# Design review: a nanobody against the molybdopterin synthase sulfur carrier subunit

The starting design is a 121-residue nanobody (VHH) that sits with all three CDRs and part of its framework against the molybdopterin synthase sulfur carrier subunit from Betaproteobacteria. All structures and outcomes here are model predictions, and none has been tested by experiment.

Target sequence: MKIRILFFASLREQLGTGAEEIELPADVATVSALRAHLKARGGAYAKAFADKSLVRIAVNQEMVSPADAVKQGDEVAFFPPVTGG

Starting design: DVQLQESGGGSVQAGGSLTLSCTASGLTFNLYLMGWYRQAPGKERELIATIFSNGDTNYKDSVQGRFIITRDNTGDNTKSTVTLQMNRLKPEDTAVYYCNTLDILSGANTWGQGTRVTVSS

Predicted starting complex, target first:
């Protein structure tokens, strides 16, 4: 399964990239599984996607929940914890 | 509710340039992702450029270096204008271009009406 991931703001800086095309195993089919997959990379990813991090996620420009599906060709955007202005 | 007003578009010869504009109004917070999608005849809508409220941008590889997305804040947190400068246009850029706004906090997702761009060889 191929998807495109996007990182914004402090996540983009922390991870050193703003976008990546990624091949996922078939069993990584939910938002929560994708987050865990990225966390498993270690290093900056383990810190950014630690269980307590309040990262917000959108799939195809819709904000999503951990149980929501991720499928072939999706664009998944990750936003750092947000503070109101 | 977020409202979108798109402008620009039209017909141009290959190698030419066009500018699209999209104004979002009714924003609740200054935390949003705006973007341009396009849909060519018989194809699925595809994301080509995004800009986050802090100015971060991302481009699809096919438009990288030719298209420039910019944002103009007027100091009014309820409005944002995003511009897509399209340079060195190719016939394969022919499509209907859609503006989209995603409010990160509320989850509101709003689409523009679409703007036709035609590039002739």

Residues are numbered sequentially along each chain, not by an antibody scheme. The target offers a hydrophobic patch on its strands, made of Leu6, Phe8 and Phe79, with Met63 and Val82 on nearby loops. Binder Leu33 and Phe52 cover the two phenylalanines, and binder Asn58 rests on target Leu6. Binder Leu102 and Ile104 meet target Met63, while binder Leu31 and Leu105 lie against target Val82.

Polar contacts accompany this packing. Target Gln61 forms hydrogen bonds with binder Asn100 and, through its backbone, with binder Asn109. Binder Asp56 bonds to the backbone of target Ala9. The target's Arg4, Arg12 and Arg56 bond to the binder's backbone at Tyr59, Thr57 and Ile104, respectively.

Each variant is made from the best design so far, called the incumbent, and is compared with it.

Variant 1. Gly107Phe, in CDR3, gives a predicted loss. The glycine only brushes target Met63, and with phenylalanine in its place the binder has no dependable pose. A ring could in principle pack well against methionine, so the result suggests either that there is too little room or that the loop needs glycine's backbone freedom.

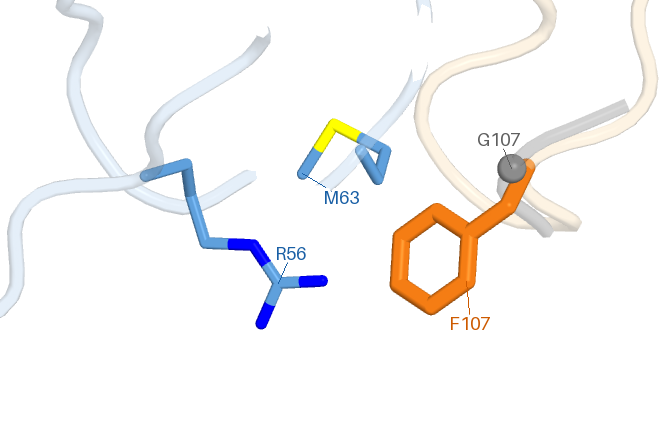
Gly107Phe is shown near target Arg56 and Met63, with the old residue in gray, the new side chain in orange and the target's residues in blue. In every panel, a dashed line is a polar contact in that particular model; the discussion ignores those that don't recur across predictions.

Variant 2. Ile104Lys, also in CDR3, is a predicted loss. Isoleucine lies against target Arg56, Met63 and Phe79, and its backbone hydrogen-bonds to that arginine. The lysine variant cannot be placed with confidence. It probably suffers from trading a branched hydrocarbon for a flexible chain that brings positive charge close to the arginine.

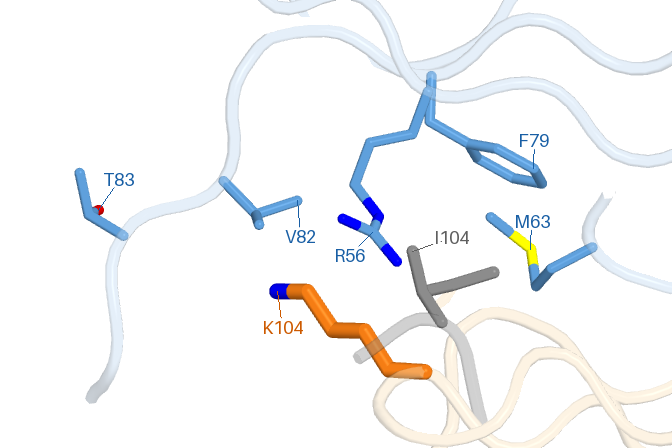
Ile104Lys is laid onto the incumbent's pose, beside target Arg56, Met63 and Phe79.

Variant 3. Leu33Pro, in CDR1, causes a large predicted loss. Leucine occupies the middle of the interface, touching target Phe8, Gln61 and Phe79, and no clear binding mode emerges for its replacement. Proline has less reach, lacks a backbone NH and restricts the chain, so it may both uncover the aromatic patch and distort the binder locally.

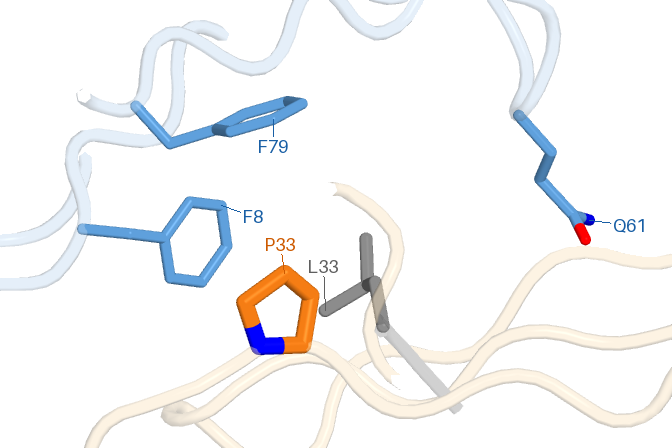
Leu33Pro is shown with target Phe8, Gln61 and Phe79.

Variant 4. Ile104Gln brings a predicted loss. A polar amide replaces the hydrocarbon that covers target Met63 and Phe79, and the new contacts are uncertain. Since glutamine is neutral, charge repulsion alone cannot account for the results at this position. Poorer hydrophobic fit is an explanation that suits both glutamine and lysine.

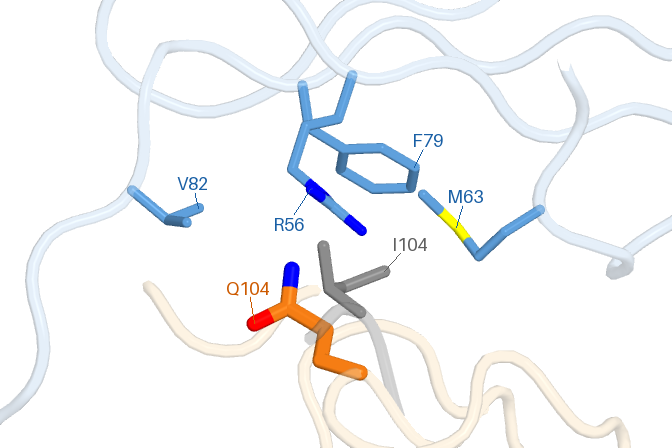
Ile104Gln is overlaid on the incumbent's pose among target Arg56, Met63, Phe79 and Val82.

Variant 5. Tyr32Ile, in CDR1, comes out as a predicted loss. The tyrosine has no lasting contact with the target and the variant has no reliable pose, so contacts do not explain the result. An indirect effect on the neighboring binder residues Leu31 and Leu33 is possible.

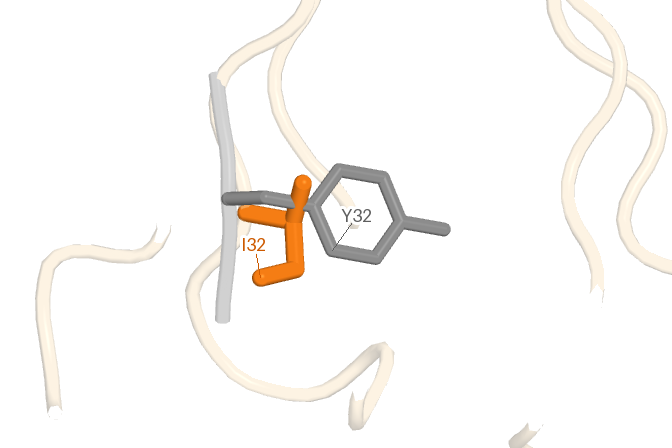
Tyr32Ile is shown with no target residue close enough to be drawn.

Variant 6. With Leu33Phe, the result is a predicted loss. An aromatic ring might seem a natural partner for target Phe8 and Phe79, but the model finds no convincing arrangement for this complex. Leucine already reaches both rings and target Gln61, and a larger, flatter side chain may not fit the same space.

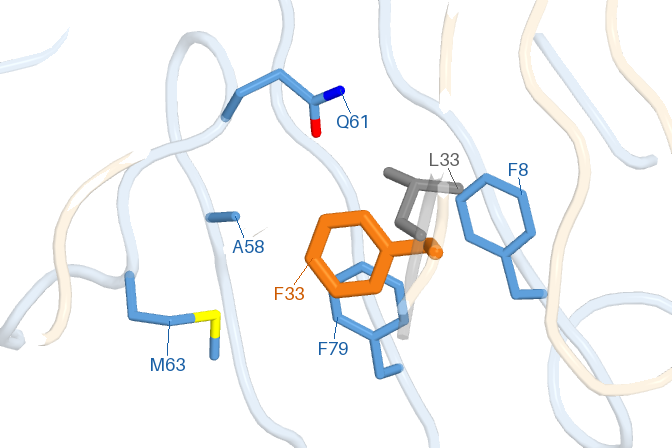
Leu33Phe is laid onto the incumbent's pose near target Phe8, Gln61, Met63 and Phe79.

Variant 7. Asn54Tyr and Tyr59Glu in CDR2, together with Ile104Met and Leu105Glu in CDR3, produce a predicted loss. In the incumbent, Asn54 grazes target Ala9, the Tyr59 backbone bonds to target Arg4, Ile104 covers target Met63 and Phe79, and Leu105 meets target Val82. The variant's placement is unresolved. A carboxylate beside that valine could be costly, but no single edit can be blamed.

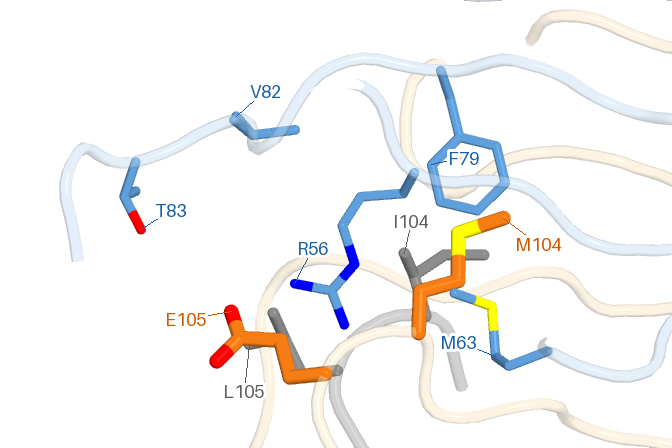
Ile104Met and Leu105Glu are shown with target Arg56, Met63, Phe79 and Val82.

Variant 8. Leu31Tyr, in CDR1, leaves the prediction about level. Tyrosine keeps leucine's packing against target Val82 and adds a hydrogen bond to the backbone of target Pro80. The extra bond brings no evident benefit, perhaps because it only replaces bonds to water. The edit is not carried forward.

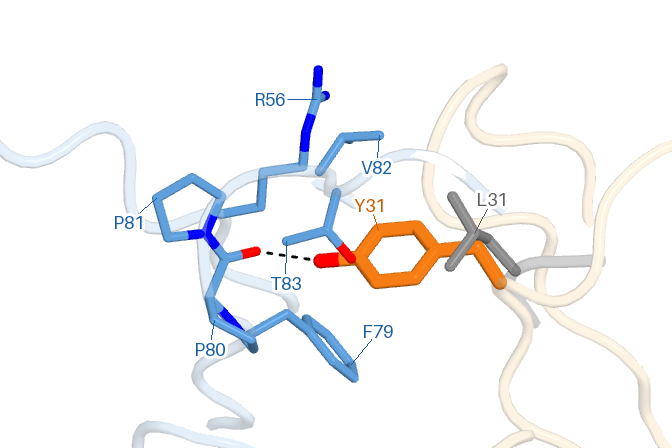
Leu31Tyr is shown beside target Phe79, Pro80, Pro81 and Val82.

Variant 9. Ile104Met on its own yields a predicted loss. Methionine is hydrophobic, yet there is no trustworthy pose in which to see it take over the contacts with target Arg56, Met63 and Phe79. Read alongside lysine and glutamine, this suggests that isoleucine's compact, branched shape matters, since all three replacements are longer and more flexible.

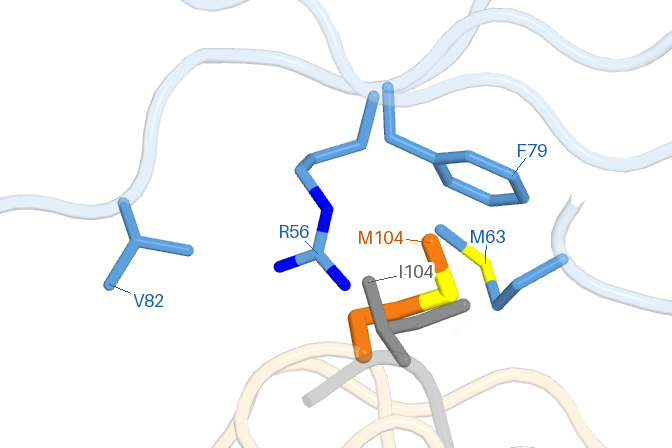
Ile104Met is shown among target Arg56, Met63, Phe79 and Val82.

Variant 10. Leu33Ile registers a predicted loss. The edit keeps size and hydrophobicity and only moves the branch point toward the backbone, but the binding mode becomes uncertain. With proline and phenylalanine also disfavored, the surface formed by target Phe8, Gln61 and Phe79 appears to suit leucine's particular shape.

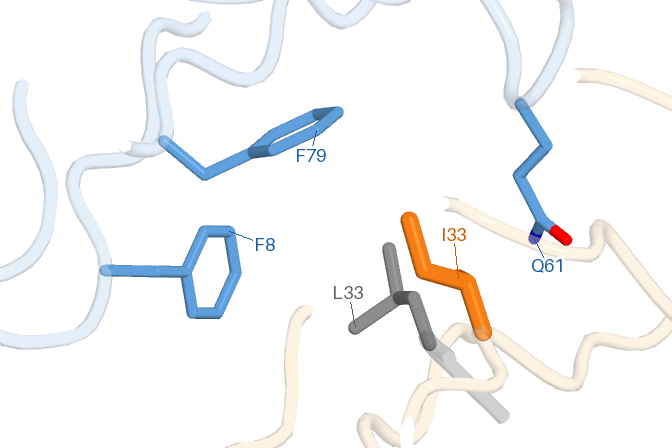
Leu33Ile is shown against target Phe8, Gln61 and Phe79.

Variant 11. Asn58Glu, in CDR2, leads to a predicted loss. Asparagine rests on target Leu6, whereas glutamate's contacts cannot be assigned reliably. Although target Arg4 and Arg12 are in the vicinity, any attraction to them may be outweighed by the cost of putting a charge over the leucine.

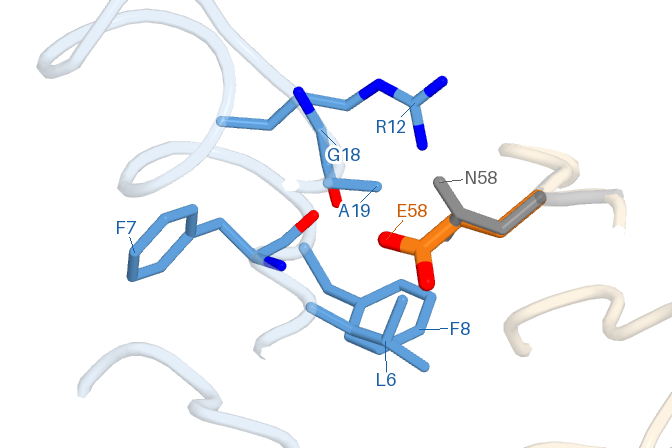
Asn58Glu is overlaid on the incumbent's pose near target Leu6, Phe8, Arg12 and Ala19.

Variant 12. For Gly107Trp, the outcome is a predicted loss. The largest side chain goes where glycine makes only glancing contact with target Met63, and the complex is left poorly defined. As with phenylalanine, crowding or a changed CDR3 conformation is a plausible cause. The starting design remains the incumbent.

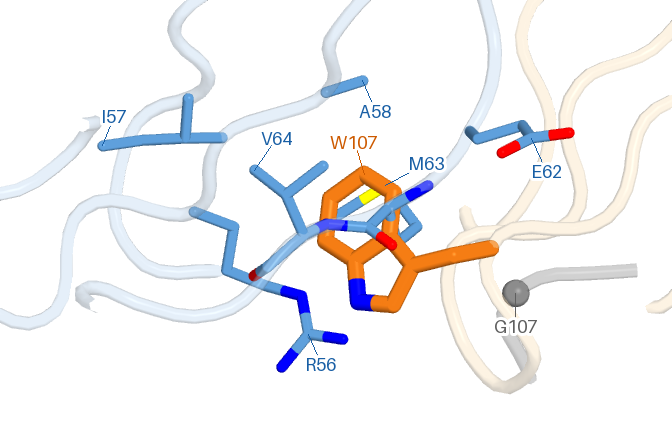
Gly107Trp is laid onto the incumbent's pose beside target Arg56, Glu62, Met63 and Val64.

Variant 13. Tyr32Gln gives a predicted gain, and this variant becomes the incumbent. Neither residue holds a steady contact with the target, so the interface offers no direct explanation. Because isoleucine loses here, removing the ring is not enough. A flexible polar side chain may better suit the conformation or exposure of CDR1.

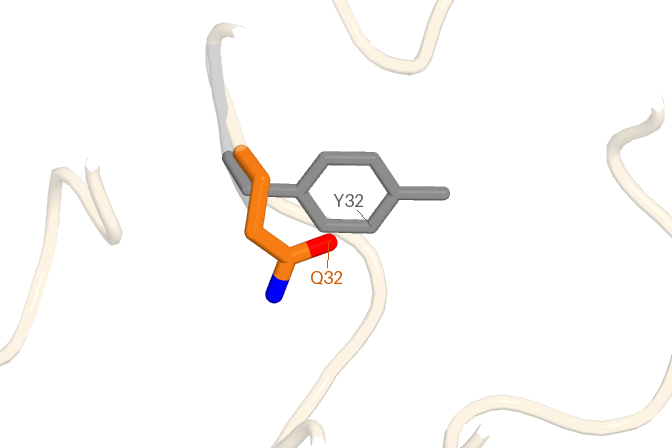
Tyr32Gln is shown without target residues, as none lies close enough to be drawn.

Variant 14. Thr50Leu, in CDR2, is a predicted gain and is carried forward with Gln32. Threonine only skims target Phe8, while leucine lightly touches target Leu6, Phe8 and Gln61. None of these contacts is extensive, but the longer, nonpolar side chain plausibly fills spare space over the hydrophobic patch and removes a hydroxyl from it.

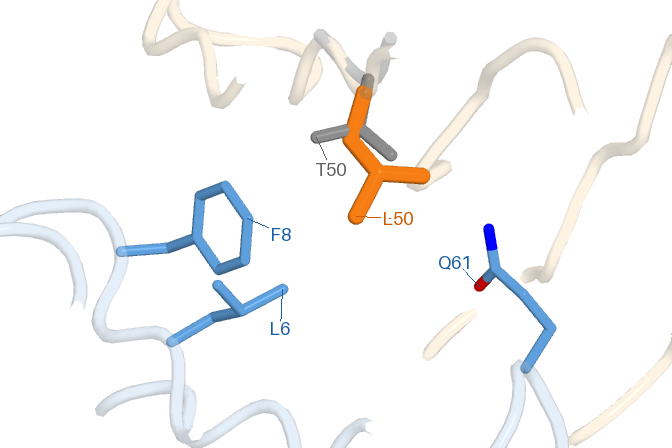
Thr50Leu is shown with target Leu6, Phe8 and Gln61.

Variant 15. Leu31Met makes essentially no predicted difference, and the incumbent stays. Methionine lies against target Val82 as leucine does. Together with the tyrosine result, this suggests that binder position 31 accepts various side chains that offer the valine a nonpolar surface.

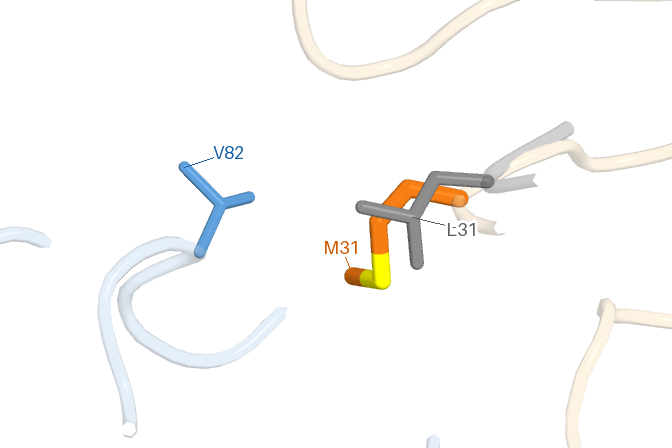
Leu31Met is shown next to target Val82.

Variant 16. Asn58Val results in a large predicted loss. Asparagine's partner is target Leu6, which a hydrophobic residue might be expected to suit, yet the variant settles into no credible pose. Hydrophobicity alone seems insufficient here. Valine is short, branches close to the backbone and has no side-chain hydrogen-bonding group, and any of these could matter.

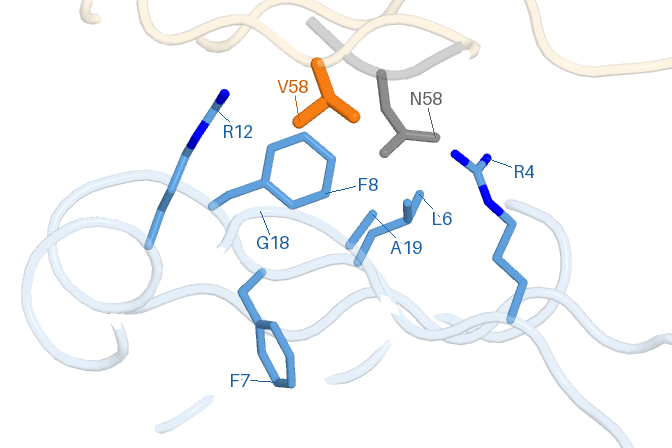
Asn58Val is shown near target Arg4, Leu6, Phe8, Arg12 and Ala19.

Variant 17. Leu31Met, Asn58Tyr, Leu105Ile and Ser106Thr together deliver a predicted gain, and all four enter the incumbent. Binder Met31 and Ile105 keep their predecessors' packing against target Val82, and binder position 106 has no persistent target contact before or after. The clearest change is at binder Tyr58, which retains the contact with target Leu6, extends to target Ala19 and Arg4, and hydrogen-bonds to that arginine. A ring tipped with a hydroxyl suits such a mixed surface. Tyrosine is therefore a plausible contributor, though this variant does not separate the edits.

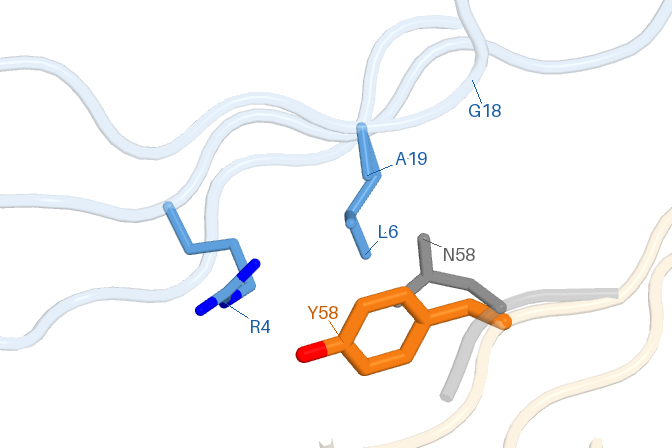
Asn58Tyr is shown with target Arg4, Leu6, Gly18 and Ala19.

Variant 18. Combining Phe52Tyr, Asp56Trp, Tyr58Leu and Gly107Asn causes a large predicted loss. In the incumbent, Phe52 covers target Phe8, Ala9 and Phe79, while binder Asp56 touches target Phe8, bonds to the target's Ala9 backbone and forms a salt bridge with its Arg12. The edits bring a hydroxyl to the aromatic patch, remove the aspartate's charge, take away the tyrosine that bonds to target Arg4 and replace the glycine near target Met63. No secure pose remains, and the loss cannot be divided among the edits.

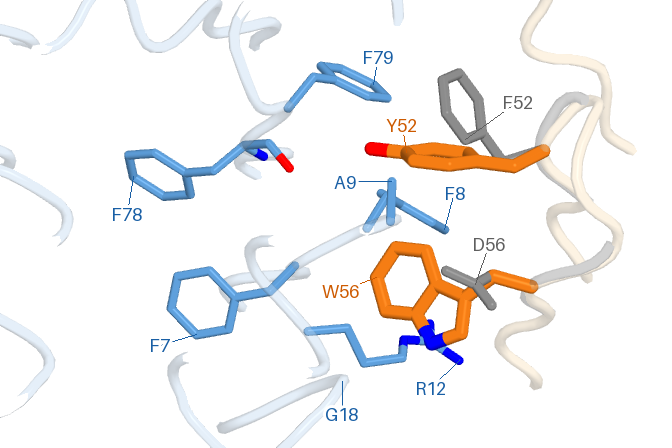
Asp56Trp and Phe52Tyr are laid onto the incumbent's pose near target Phe8, Ala9, Arg12 and Phe79.

Variant 19. Tyr58Ala alone produces a large predicted loss. The binder's placement becomes doubtful, probably because a methyl group cannot span target Arg4, Leu6 and Ala19 or bond to the arginine. This isolates the tyrosine side chain as important to the incumbent, although it does not show how much tyrosine adds over the original asparagine.

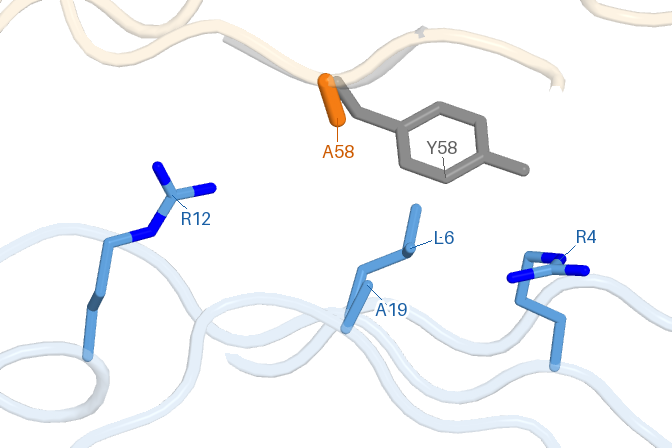
Tyr58Ala is overlaid on the incumbent's pose with target Arg4, Leu6, Arg12 and Ala19.

The best design overall is variant 17, which carries Leu31Met, Tyr32Gln, Thr50Leu, Asn58Tyr, Leu105Ile and Ser106Thr. It represents a large predicted gain over the start, and its interface is modelled with moderate confidence.

Final design: DVQLQESGGGSVQAGGSLTLSCTASGLTFNMQLMGWYRQAPGKERELIALIFSNGDTYYKDSVQGRFIITRDNTGDNTKSTVTLQMNRLKPEDTAVYYCNTLDIITGANTWGQGTRVTVSS

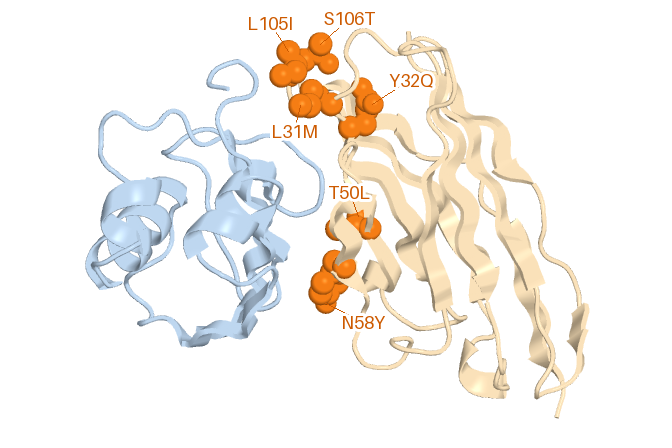
The whole final complex is shown with the target in pale blue, the binder in pale orange and the side chains that differ from the start as orange spheres.

Against this target, the predictions favor closely fitted hydrophobic side chains over its Phe8, Phe79 and Met63. Binder Leu33 and Ile104 are preferred to every replacement tried, even conservative ones. Binder Phe52 and Leu102 complete this packing, though neither is tested alone, and leucine is favored over threonine at binder position 50. There is more latitude beside target Val82, where leucine, methionine and tyrosine serve about equally at binder position 31.

Around that center, the favored design pairs packing with polar contacts. Binder Tyr58 lies across target Leu6 and Ala19 and bonds to target Arg4, binder Asp56 supplies a negative charge for target Arg12, and binder Asn100 and Asn109 bond to target Gln61. Framework Tyr37 and Leu47 add packing against target Gln61 and Glu75, respectively. Of these binder positions, only 58 is probed by single edits. Away from direct contact, glutamine is favored at binder position 32 over tyrosine or isoleucine.

In the binder, the predictions argue against proline or a differently shaped hydrophobe at 33, long flexible side chains at 104, bulky aromatics in place of Gly107, and alanine, valine or glutamate at 58. They favor keeping the shapes that already fit the hydrophobic patch and covering its edge with a side chain that can both pack and hydrogen-bond.